# Mutating a minibinder against a Devosia response regulator

The target was a response regulator transcription factor from Devosia, possibly a single domain of it.

Target sequence: MKMAPKCALETLKSPYMTIALVDDHPIFLEGLKELLSSEAPFQIVGEADSAAAFVELIAATTPDLAIVDLSMPGDVFDAINRLASSTKIVVYTAYCSTETAVRALEAGAVGFVLKTSPYEELLEAIDAVCSGQFFVTKQYASSVTAALREQSQSDALFTPTRFTSRELAIVAHLLRGYTNRQIANQLQLSERIVKYNMTHIMAKLKARSRLEVAISVRRHEQALKGNPARSACN

Starting binder: SEEERRLAEEYNEWAKFQRREIRMVEEMAKRTKDPEEREELLIKVKRMKKYLKAMKEAYERLMRKAREERLERELQ

Predicted structure:
Amino acid sequence: MKMAPKCALETLKSPYMTIALVDDHPIFLEGLKELLSSEAPFQIVGEADSAAAFVELIAATTPDLAIVDLSMPGDVFDAINRLASSTKIVVYTAYCSTETAVRALEAGAVGFVLKTSPYEELLEAIDAVCSGQFFVTKQYASSVTAALREQSQSDALFTPTRFTSRELAIVAHLLRGYTNRQIANQLQLSERIVKYNMTHIMAKLKARSRLEVAISVRRHEQALKGNPARSACN
Amino acid sequence: SEEERRLAEEYNEWAKFQRREIRMVEEMAKRTKDPEEREELLIKVKRMKKYLKAMKEAYERLMRKAREERLERELQ
């Protein structure tokens, strides 16, 4: 996968970068709006305080960048996943775990910064992501890199040549959220045959449940769709 | 009120941490002999103070609004 092109604003040095702020913590929302609005070349184009409002805001404003907190109502990771192809997403959140940072990057975020970090680190993250790089706060950078290598090795076990055509069809419907009964109806199979094939799919992916199958396949698909880099970019 | 408590919880420990960090970097700048390194530290302090100031002003505005809303409810 080739790296994404550099951000047009960085290349030209003239146009304002448009930023959406997504946070339900009112002090950070108000304070960041003031700080970023006082910085050239930034322009705040909107604010949202939930995952649902985030989706609506990105659709309405198409910003260059969204700065997103994870501690908000709704499924923020799902919102990141849906919106990552539309806007660059930098997570800006209170202290959390390495696993949370990895999950955000796997969902499609390109930056991860802690609210306790110096403000310079947020500015560094914005610059890096606009240059087509990933950014992870220094506190987590090495552990996130190690975790992403382990995920990449796990994804190597998922190869298309190991699934039959029937298995691929079942997986496609599973990813749409269909139950085994619904998959059986769509494919004109019995529920028992779907369950039998699901057991084989689980064995091939070393998954212990159909939920783990969906997670494994979605992770592989996201890696193919343009989440191109490890957080430890040189 | 609940809003006042929520705002205080969001702000107070973070601000205390930021003030402690500012003091540490200021002391480091005082001890640094290399003019270029000292200037970098002083620029960092200026940005840290700007960050703290912006959040403090947001906190004060929101706290005033929360108190006014509480008083309006109590007069009903």
């Amino acid at each position: 996968m080739k790296m994404a092109p550099k951000c047009a604003l960085e290349t030209l040095k003239s146009p304002y970068m448009t930023i959406a702020l997504v946070d339900d913590h009112p002090i950070f929302l108000e304070g960041l709006k003031e700080l970023l609005s006082s910085e050239a070349p930034f322009q705040i184009v909107g604010e949202a305080d939930s995952a649902a409002a985030f989706v609506e805001l990105i659709a309405a404003t198409t910003p260059d960048l969204a700065i997103v907190d994870l501690s908000m109502p709704g499924d923020v990771f799902d919102a990141i996943n849906r919106l990552a192809s539309s806007t660059k997403i930098v997570v800006y959140t209170a202290y959390c775990s390495t696993e949370t940072a990895v999950r955000a990057l796997e969902a499609g975020a390109v930056g991860f910064v802690l609210k306790t970090s110096p403000y310079e680190e947020l500015l560094e993250a914005i610059d890096a992501v606009c240059s087509g790089q990933f950014f992870v706060t220094k506190q987590y950078a090495s552990s996130v890199t190690a975790a992403l290598r382990e995920q990449s090795q796990s994804d190597a076990l998922f190869t298309p040549t190991r699934f039959t055509s029937r298995e691929l069809a079942i997986v496609a419907h599973l990813l749409r959220g269909y139950t085994n009964r619904q998959i059986a109806n769509q494919l004109q199979l019995s529920e028992r045959i779907v369950k039998y094939n699901m057991t084989h799919i689980m064995a091939k992916l070393k998954a212990r449940s159909r939920l783990e199958v969906a997670i494994s396949v979605r992770r592989h698909e996201q890696a193919l769709k343009g989440n191109p880099a490890r957080s430890a970019c040189n | 009120s609940e809003e006042e408590r929520r705002l205080a919880e969001e702000y107070n420990e973070w601000a205390k941490f930021q003030r402690r960090e500012i003091r540490m970097v200021e002391e480091m700048a005082k001890r640094t002999k290399d003019p270029e390194e000292r200037e970098e530290l002083l620029i960092k302090v200026k940005r840290m103070k700007k960050y703290l100031k912006a959040m403090k002003e947001a906190y004060e505005r929101l706290m005033r609004k929360a108190r006014e809303e509480r008083l309006e409810r109590e007069l009903q």

Every structure and binding verdict here came from computation rather than from experimental measurement.

## Helix 2 and the target's L35 and P118

I'd call M48R/Y51M/A54V a predicted winner over the starting binder, and it became the working design. All three mutations lay on helix 2. M48 had made no steady contact, whereas R48 lay against the target's P118 and formed a salt bridge with its E120. M51 kept the tyrosine's packing on target L35 and Y119 but gave up hydrogen bonds to Y92 and the K115 backbone. V54 reached beyond target L35 to G31 and E34, while binder A58 lost touch with target I27. The new charge pair and broader packing may have outweighed the losses, though no mutation could be credited alone.

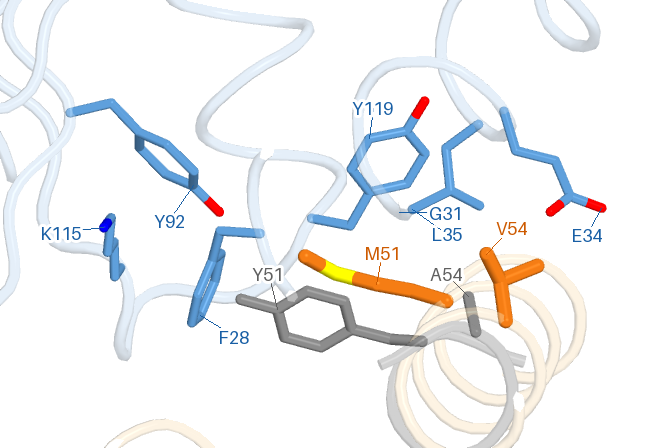
Y51M and A54V near target G31, E34, L35, Y92 and Y119, with old side chains in gray, new ones in orange and target residues in blue. Dashes in these pictures mark polar contacts in a single prediction; the discussion ignores those that don't recur across predictions.

The next variant, E21M on helix 1, was predicted to be strongly destabilizing for binding, and it was dropped. Neither glutamate nor methionine touched the target steadily, so the contacts did not explain the loss.

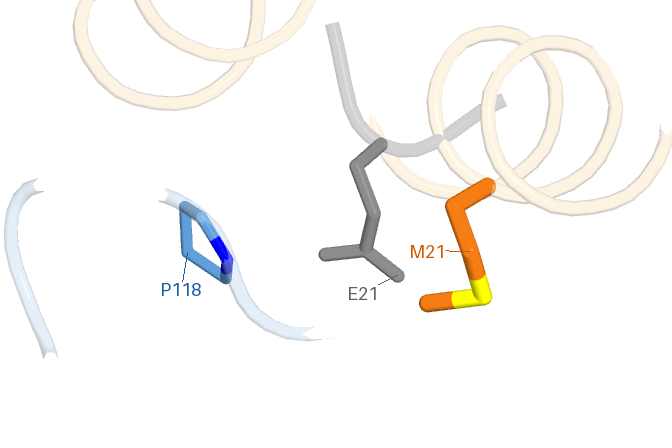
E21M beside target P118.

## Position 10 and the target's H25 to F28

For E10D, the predicted outcome against the working design was a loss. On helix 1, E10 had rested on target H25, I27 and F28 and hydrogen-bonded to the backbone of the last two. Aspartate, with the same charge but one carbon fewer, only grazed H25 and P26, and binder V54 also lost target G31. Charge alone was apparently no substitute for reaching I27 and F28.

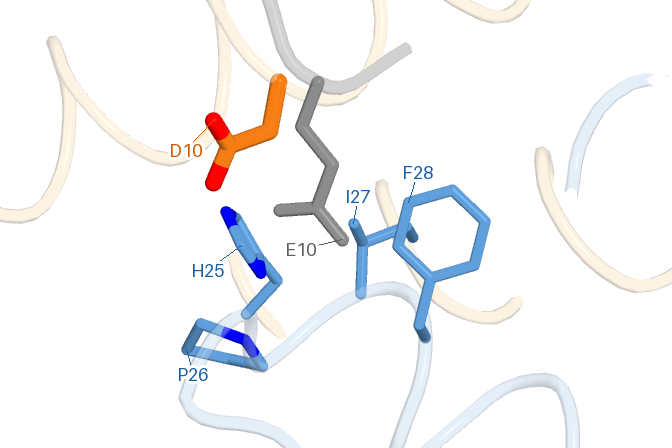
E10D with target H25, P26, I27 and F28.

Swapping in E10Y/Q18E/M51D gave a far weaker predicted binder, with no reliable placement on the target. Besides replacing E10, it altered Q18, which had donated a hydrogen bond to the target's T116 backbone, something a charged glutamate side chain cannot do. It also put a charge where M51 had met target L35 and Y119. Any of these could have been costly.

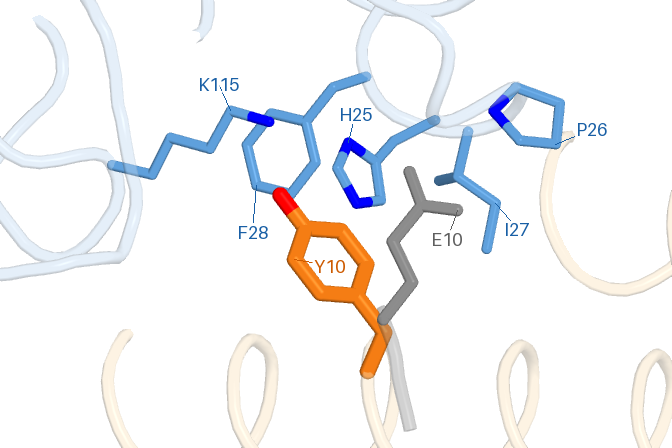
E10Y overlaid on the earlier design's pose, near target H25 to F28 and K115.

Variant E10M/E36R/E40M showed a large loss in computed affinity, and its docking was uncertain. Binder E36 and E40, on helix 2, had made no steady target contact, which made position 10 the natural suspect. Still, indirect effects of the other two mutations could not be excluded.

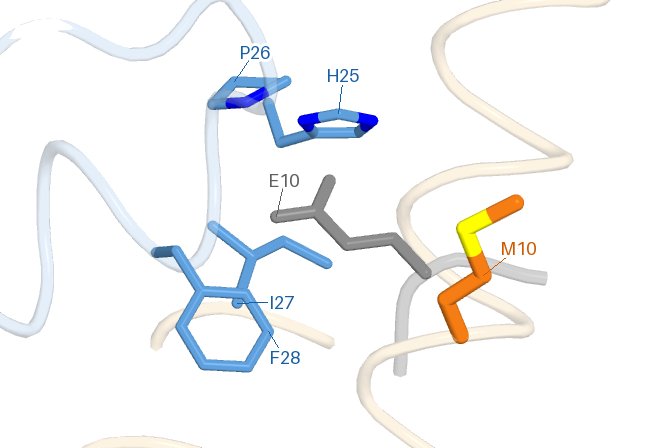
E10M superimposed on the earlier design's pose, beside target H25 to F28.

The binder bearing E10I fell far short of the working design in the predictions. Isoleucine touched only target H25, and binder L7 and Y59 both came away from target I27. A hydrophobic side chain was therefore not sufficient here. This one may have fitted poorly enough to disturb the surrounding packing.

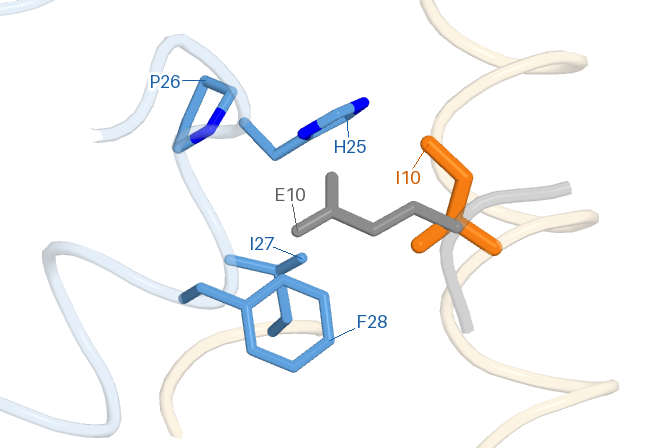
E10I with target H25, P26, I27 and F28.

I'd call E10N/K50R/R61E a heavy predicted loser, for which no convincing complex emerged. It shortened residue 10 and changed K50, which had touched target L35 and hydrogen-bonded to S38. It also reversed the charge of R61, the salt-bridge partner of target E30. Repulsion there was plausible but was not tested separately.

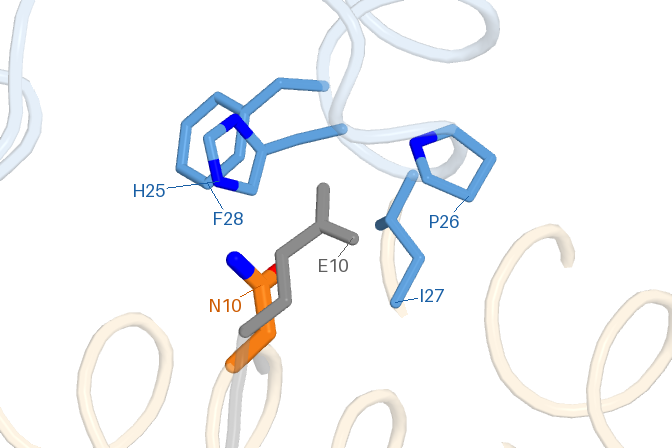
E10N laid onto the earlier design's pose, near target H25 to F28.

## The target's K115 to P118 loop and the hydrophobic center

The computed verdict on E21N was stabilizing for binding, and this variant became the working design. Where glutamate had found no steady partner, asparagine hydrogen-bonded to the target's T116 backbone and sat against P118. Binder W14 also gained packing on target K115, Q18 gained a hydrogen bond to that residue's backbone, and R47 reached target L123. A short amide probably suited this loop because it could bond to exposed backbone, which methionine had not done.

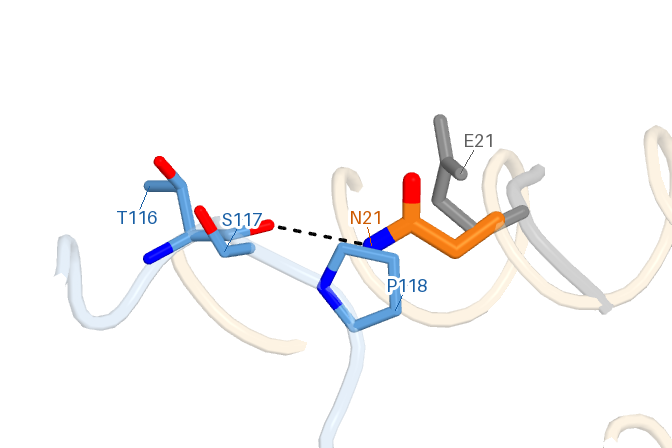
E21N with target T116, S117 and P118.

With R6Q/R48G/M55F, the modelled outcome was a loss relative to the working design. On helix 1, Q6 lacked the arginine's hydrogen bond to the target's D24 backbone. G48 gave up target P118 and E120, although binder R47 took over the salt bridge. F55 touched the same target residues as methionine (I27, F28, G31 and L32), but binder E10 lost its packing on I27 and F28. The lost contacts, or glycine's tendency to loosen a helix, could have been responsible.

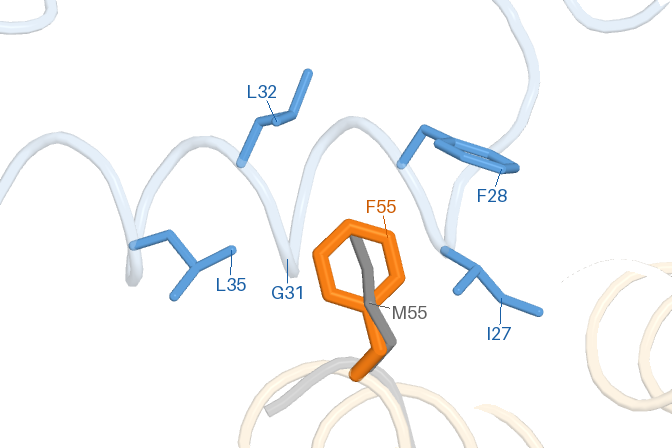
M55F among target I27, F28, G31, L32 and L35.

Introducing N21W/M55T/Y59E left a much weaker predicted binder whose position on the target was unresolved. Tryptophan replaced the small amide at the target's loop. On helix 2, M55 and Y59, which had both covered target I27, became a short polar residue and an acid. Both regions probably lost complementarity, though their shares could not be separated.

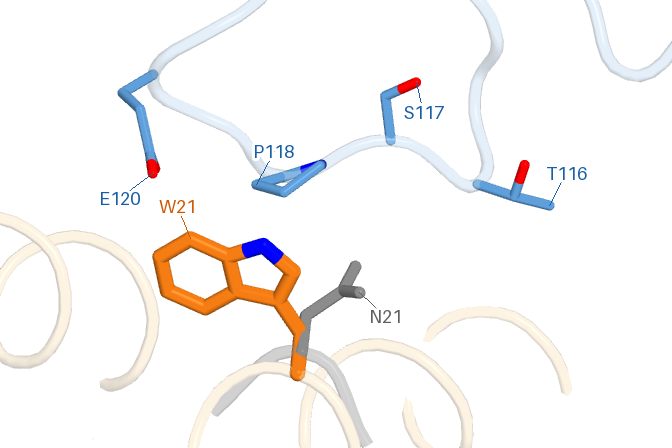
N21W overlaid on the earlier design's pose, near target T116 to P118 and E120.

Variant W14N/Q18T/M51W registered a steep drop in predicted affinity and had no dependable pose. It removed the ring that had lain on target F28 and K115, and shortened the glutamine that had bonded to the K115 and T116 backbone. It also placed a bulky ring where M51 had met target L35 and Y119. Since the starting binder had accommodated tyrosine at 51, an aromatic ring there was not a sufficient explanation.

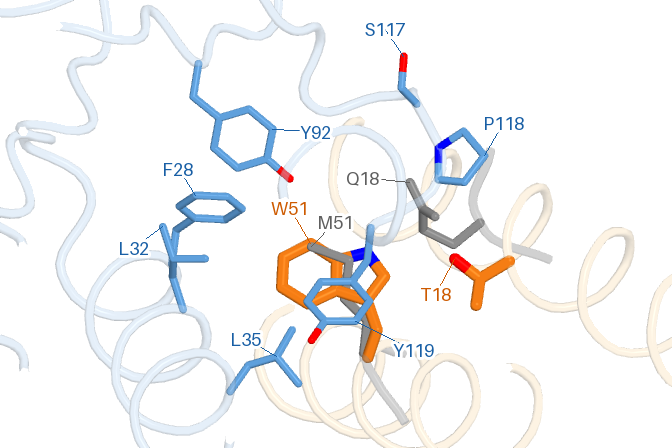
M51W and Q18T near target F28, L35, Y92, P118 and Y119.

The binder carrying K50Y/M55R/Y59F was predicted to underperform the working design badly, and it could not be placed with confidence. Tyrosine removed the charge that had paired K50 with target E39, while F59 kept a ring for target I27. The likeliest problem was R55, since burying a charge against target I27, F28 and L32 would be costly.

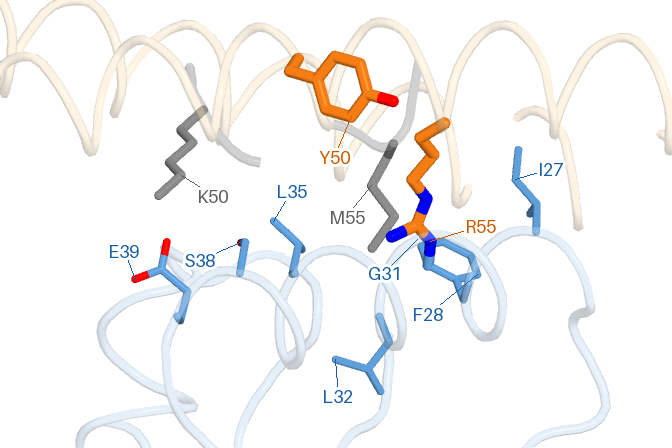
M55R and K50Y near target I27, F28, L32, L35, S38 and E39.

I'd also call W14V/M55R/R61N a predicted loser by a wide margin, again without a trustworthy pose. Arginine at 55 now came with the loss of the ring over target F28 and of R61's salt bridges to target E30 and E34. Its recurrence supported keeping position 55 hydrophobic, without proving it.

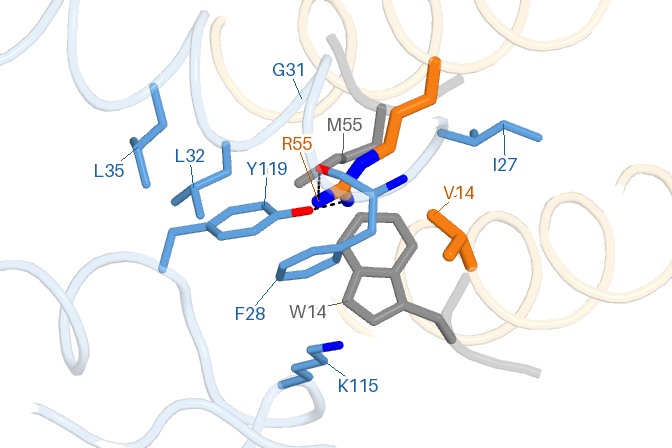
M55R and W14V near target I27, F28, L32, K115 and Y119.

## Helix 1 over the target's I27 and F28

E10V/Y11W/W14F was predicted to stabilize binding, and it became the working design. By this stage E10 no longer showed its backbone hydrogen bonds. Valine kept the packing on target I27 and F28 but let go of H25. W11, like the tyrosine before it, only brushed target I27. F14 stayed on target F28 while losing both packing and hydrogen bonding at K115, and binder V54 lost target G31.

A longer list of contacts thus could not explain the gain. Compact nonpolar side chains may simply have fitted this patch better. Unlike isoleucine, valine held on to I27 and F28, but it did so with different neighbors and could not take the credit alone.

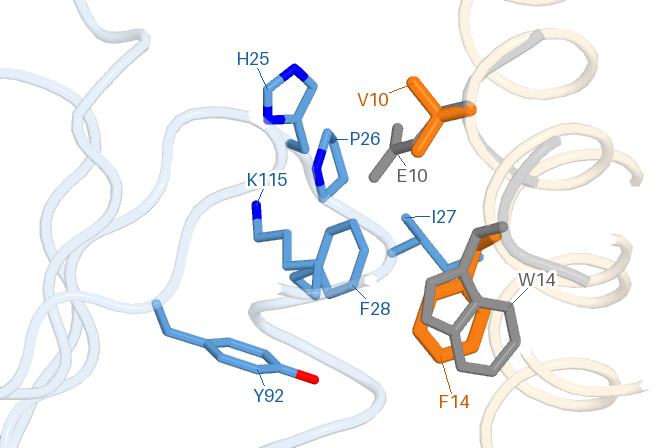
E10V and W14F with target H25 to F28, Y92 and K115.

For F14H/R47M/A58Q, the predicted result against the working design was a large loss, with the binding pose left in doubt. Histidine put a more polar ring against target F28. On helix 2, methionine replaced the arginine that had lain on target Y119, and glutamine added bulk where A58 had met target E30. Poorer hydrophobic contact and crowding were both possible causes.

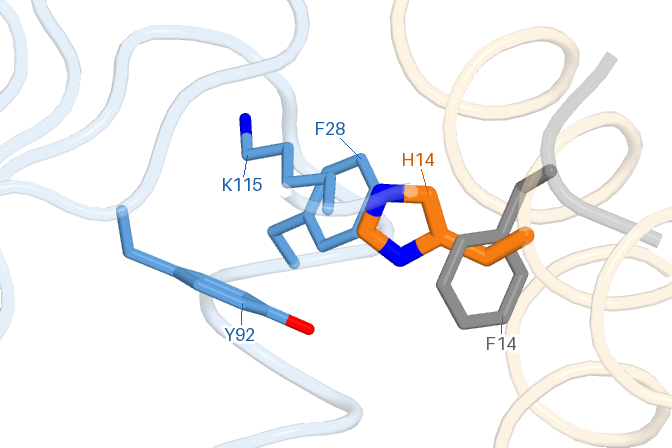
F14H superimposed on the earlier design's pose, near target F28, Y92 and K115.

Swapping in V10P/R47L/R48H produced a weaker predicted binder. Proline, which tends to distort helices, touched target H25 instead of I27 and F28. L47 lost target Y119, and H48 kept P118 without the E120 salt bridge. Elsewhere, binder V54 lost target E34. Two changes looked favorable, as binder L7 gained target P26 and binder E57 moved away from the like-charged E34, but they apparently did not compensate.

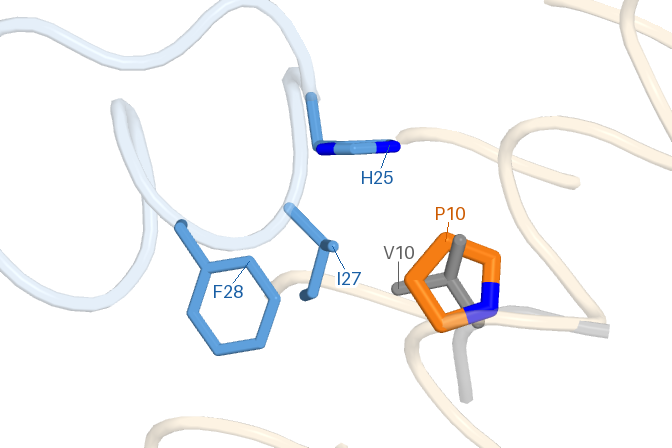
V10P with target H25, I27 and F28.

## The rim near the target's S38

Variant K50R showed essentially no change in predicted affinity and was not carried forward. In the working design, this helix 2 lysine had only skimmed target L35 and S38, whereas arginine hydrogen-bonded to S38. A bond at the rim competes with water, which may be why it added so little.

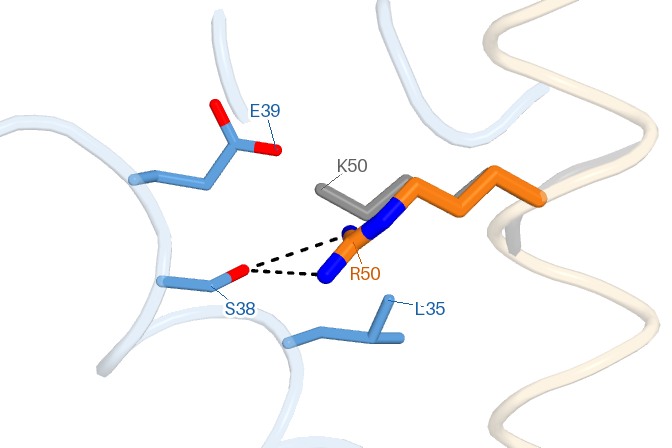
K50R near target L35, S38 and E39, with the old binder laid onto the new pose.

## What the predictions favor on this target

The best design combined M48R/Y51M/A54V, E21N and E10V/Y11W/W14F. It was predicted to bind far better than the starting binder, with a confidently modelled interface.

Final binder: SEEERRLAEVWNEFAKFQRRNIRMVEEMAKRTKDPEEREELLIKVKRRKKMLKVMKEAYERLMRKAREERLERELQ

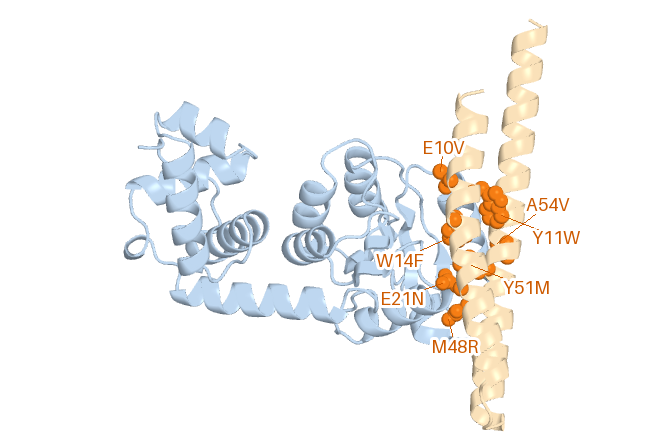
The whole final complex, with the target in pale blue, the binder in pale orange and side chains that differ from the start as orange spheres.

Above all, the predictions favored nonpolar cover for the target's I27, F28 and L35. Binder V10 and F14 supplied it from helix 1, and M51, V54, M55, Y59 and L62 from helix 2. Position 10 was sensitive to fit: designs did better when it reached I27 and F28, as glutamate and valine did.

At the target's K115 to P118 loop, the predictions favored amides able to bond to backbone, at binder positions 18 and 21, with F17 resting on T116. Asparagine at 21 was the one gain traced to a single mutation. Around the edge, they favored arginines facing acids, with binder R48 at target E120 and R61 at target E30 and E34. Position 50 accepted lysine or arginine.

The clearest choices to avoid were aspartate or isoleucine at binder position 10 and methionine at 21, each predicted to weaken binding on its own. Variants with several mutations gave less certain warnings against charges at 51, 55 or 59, small or polar residues at 14, and removing the arginines at 48 and 61.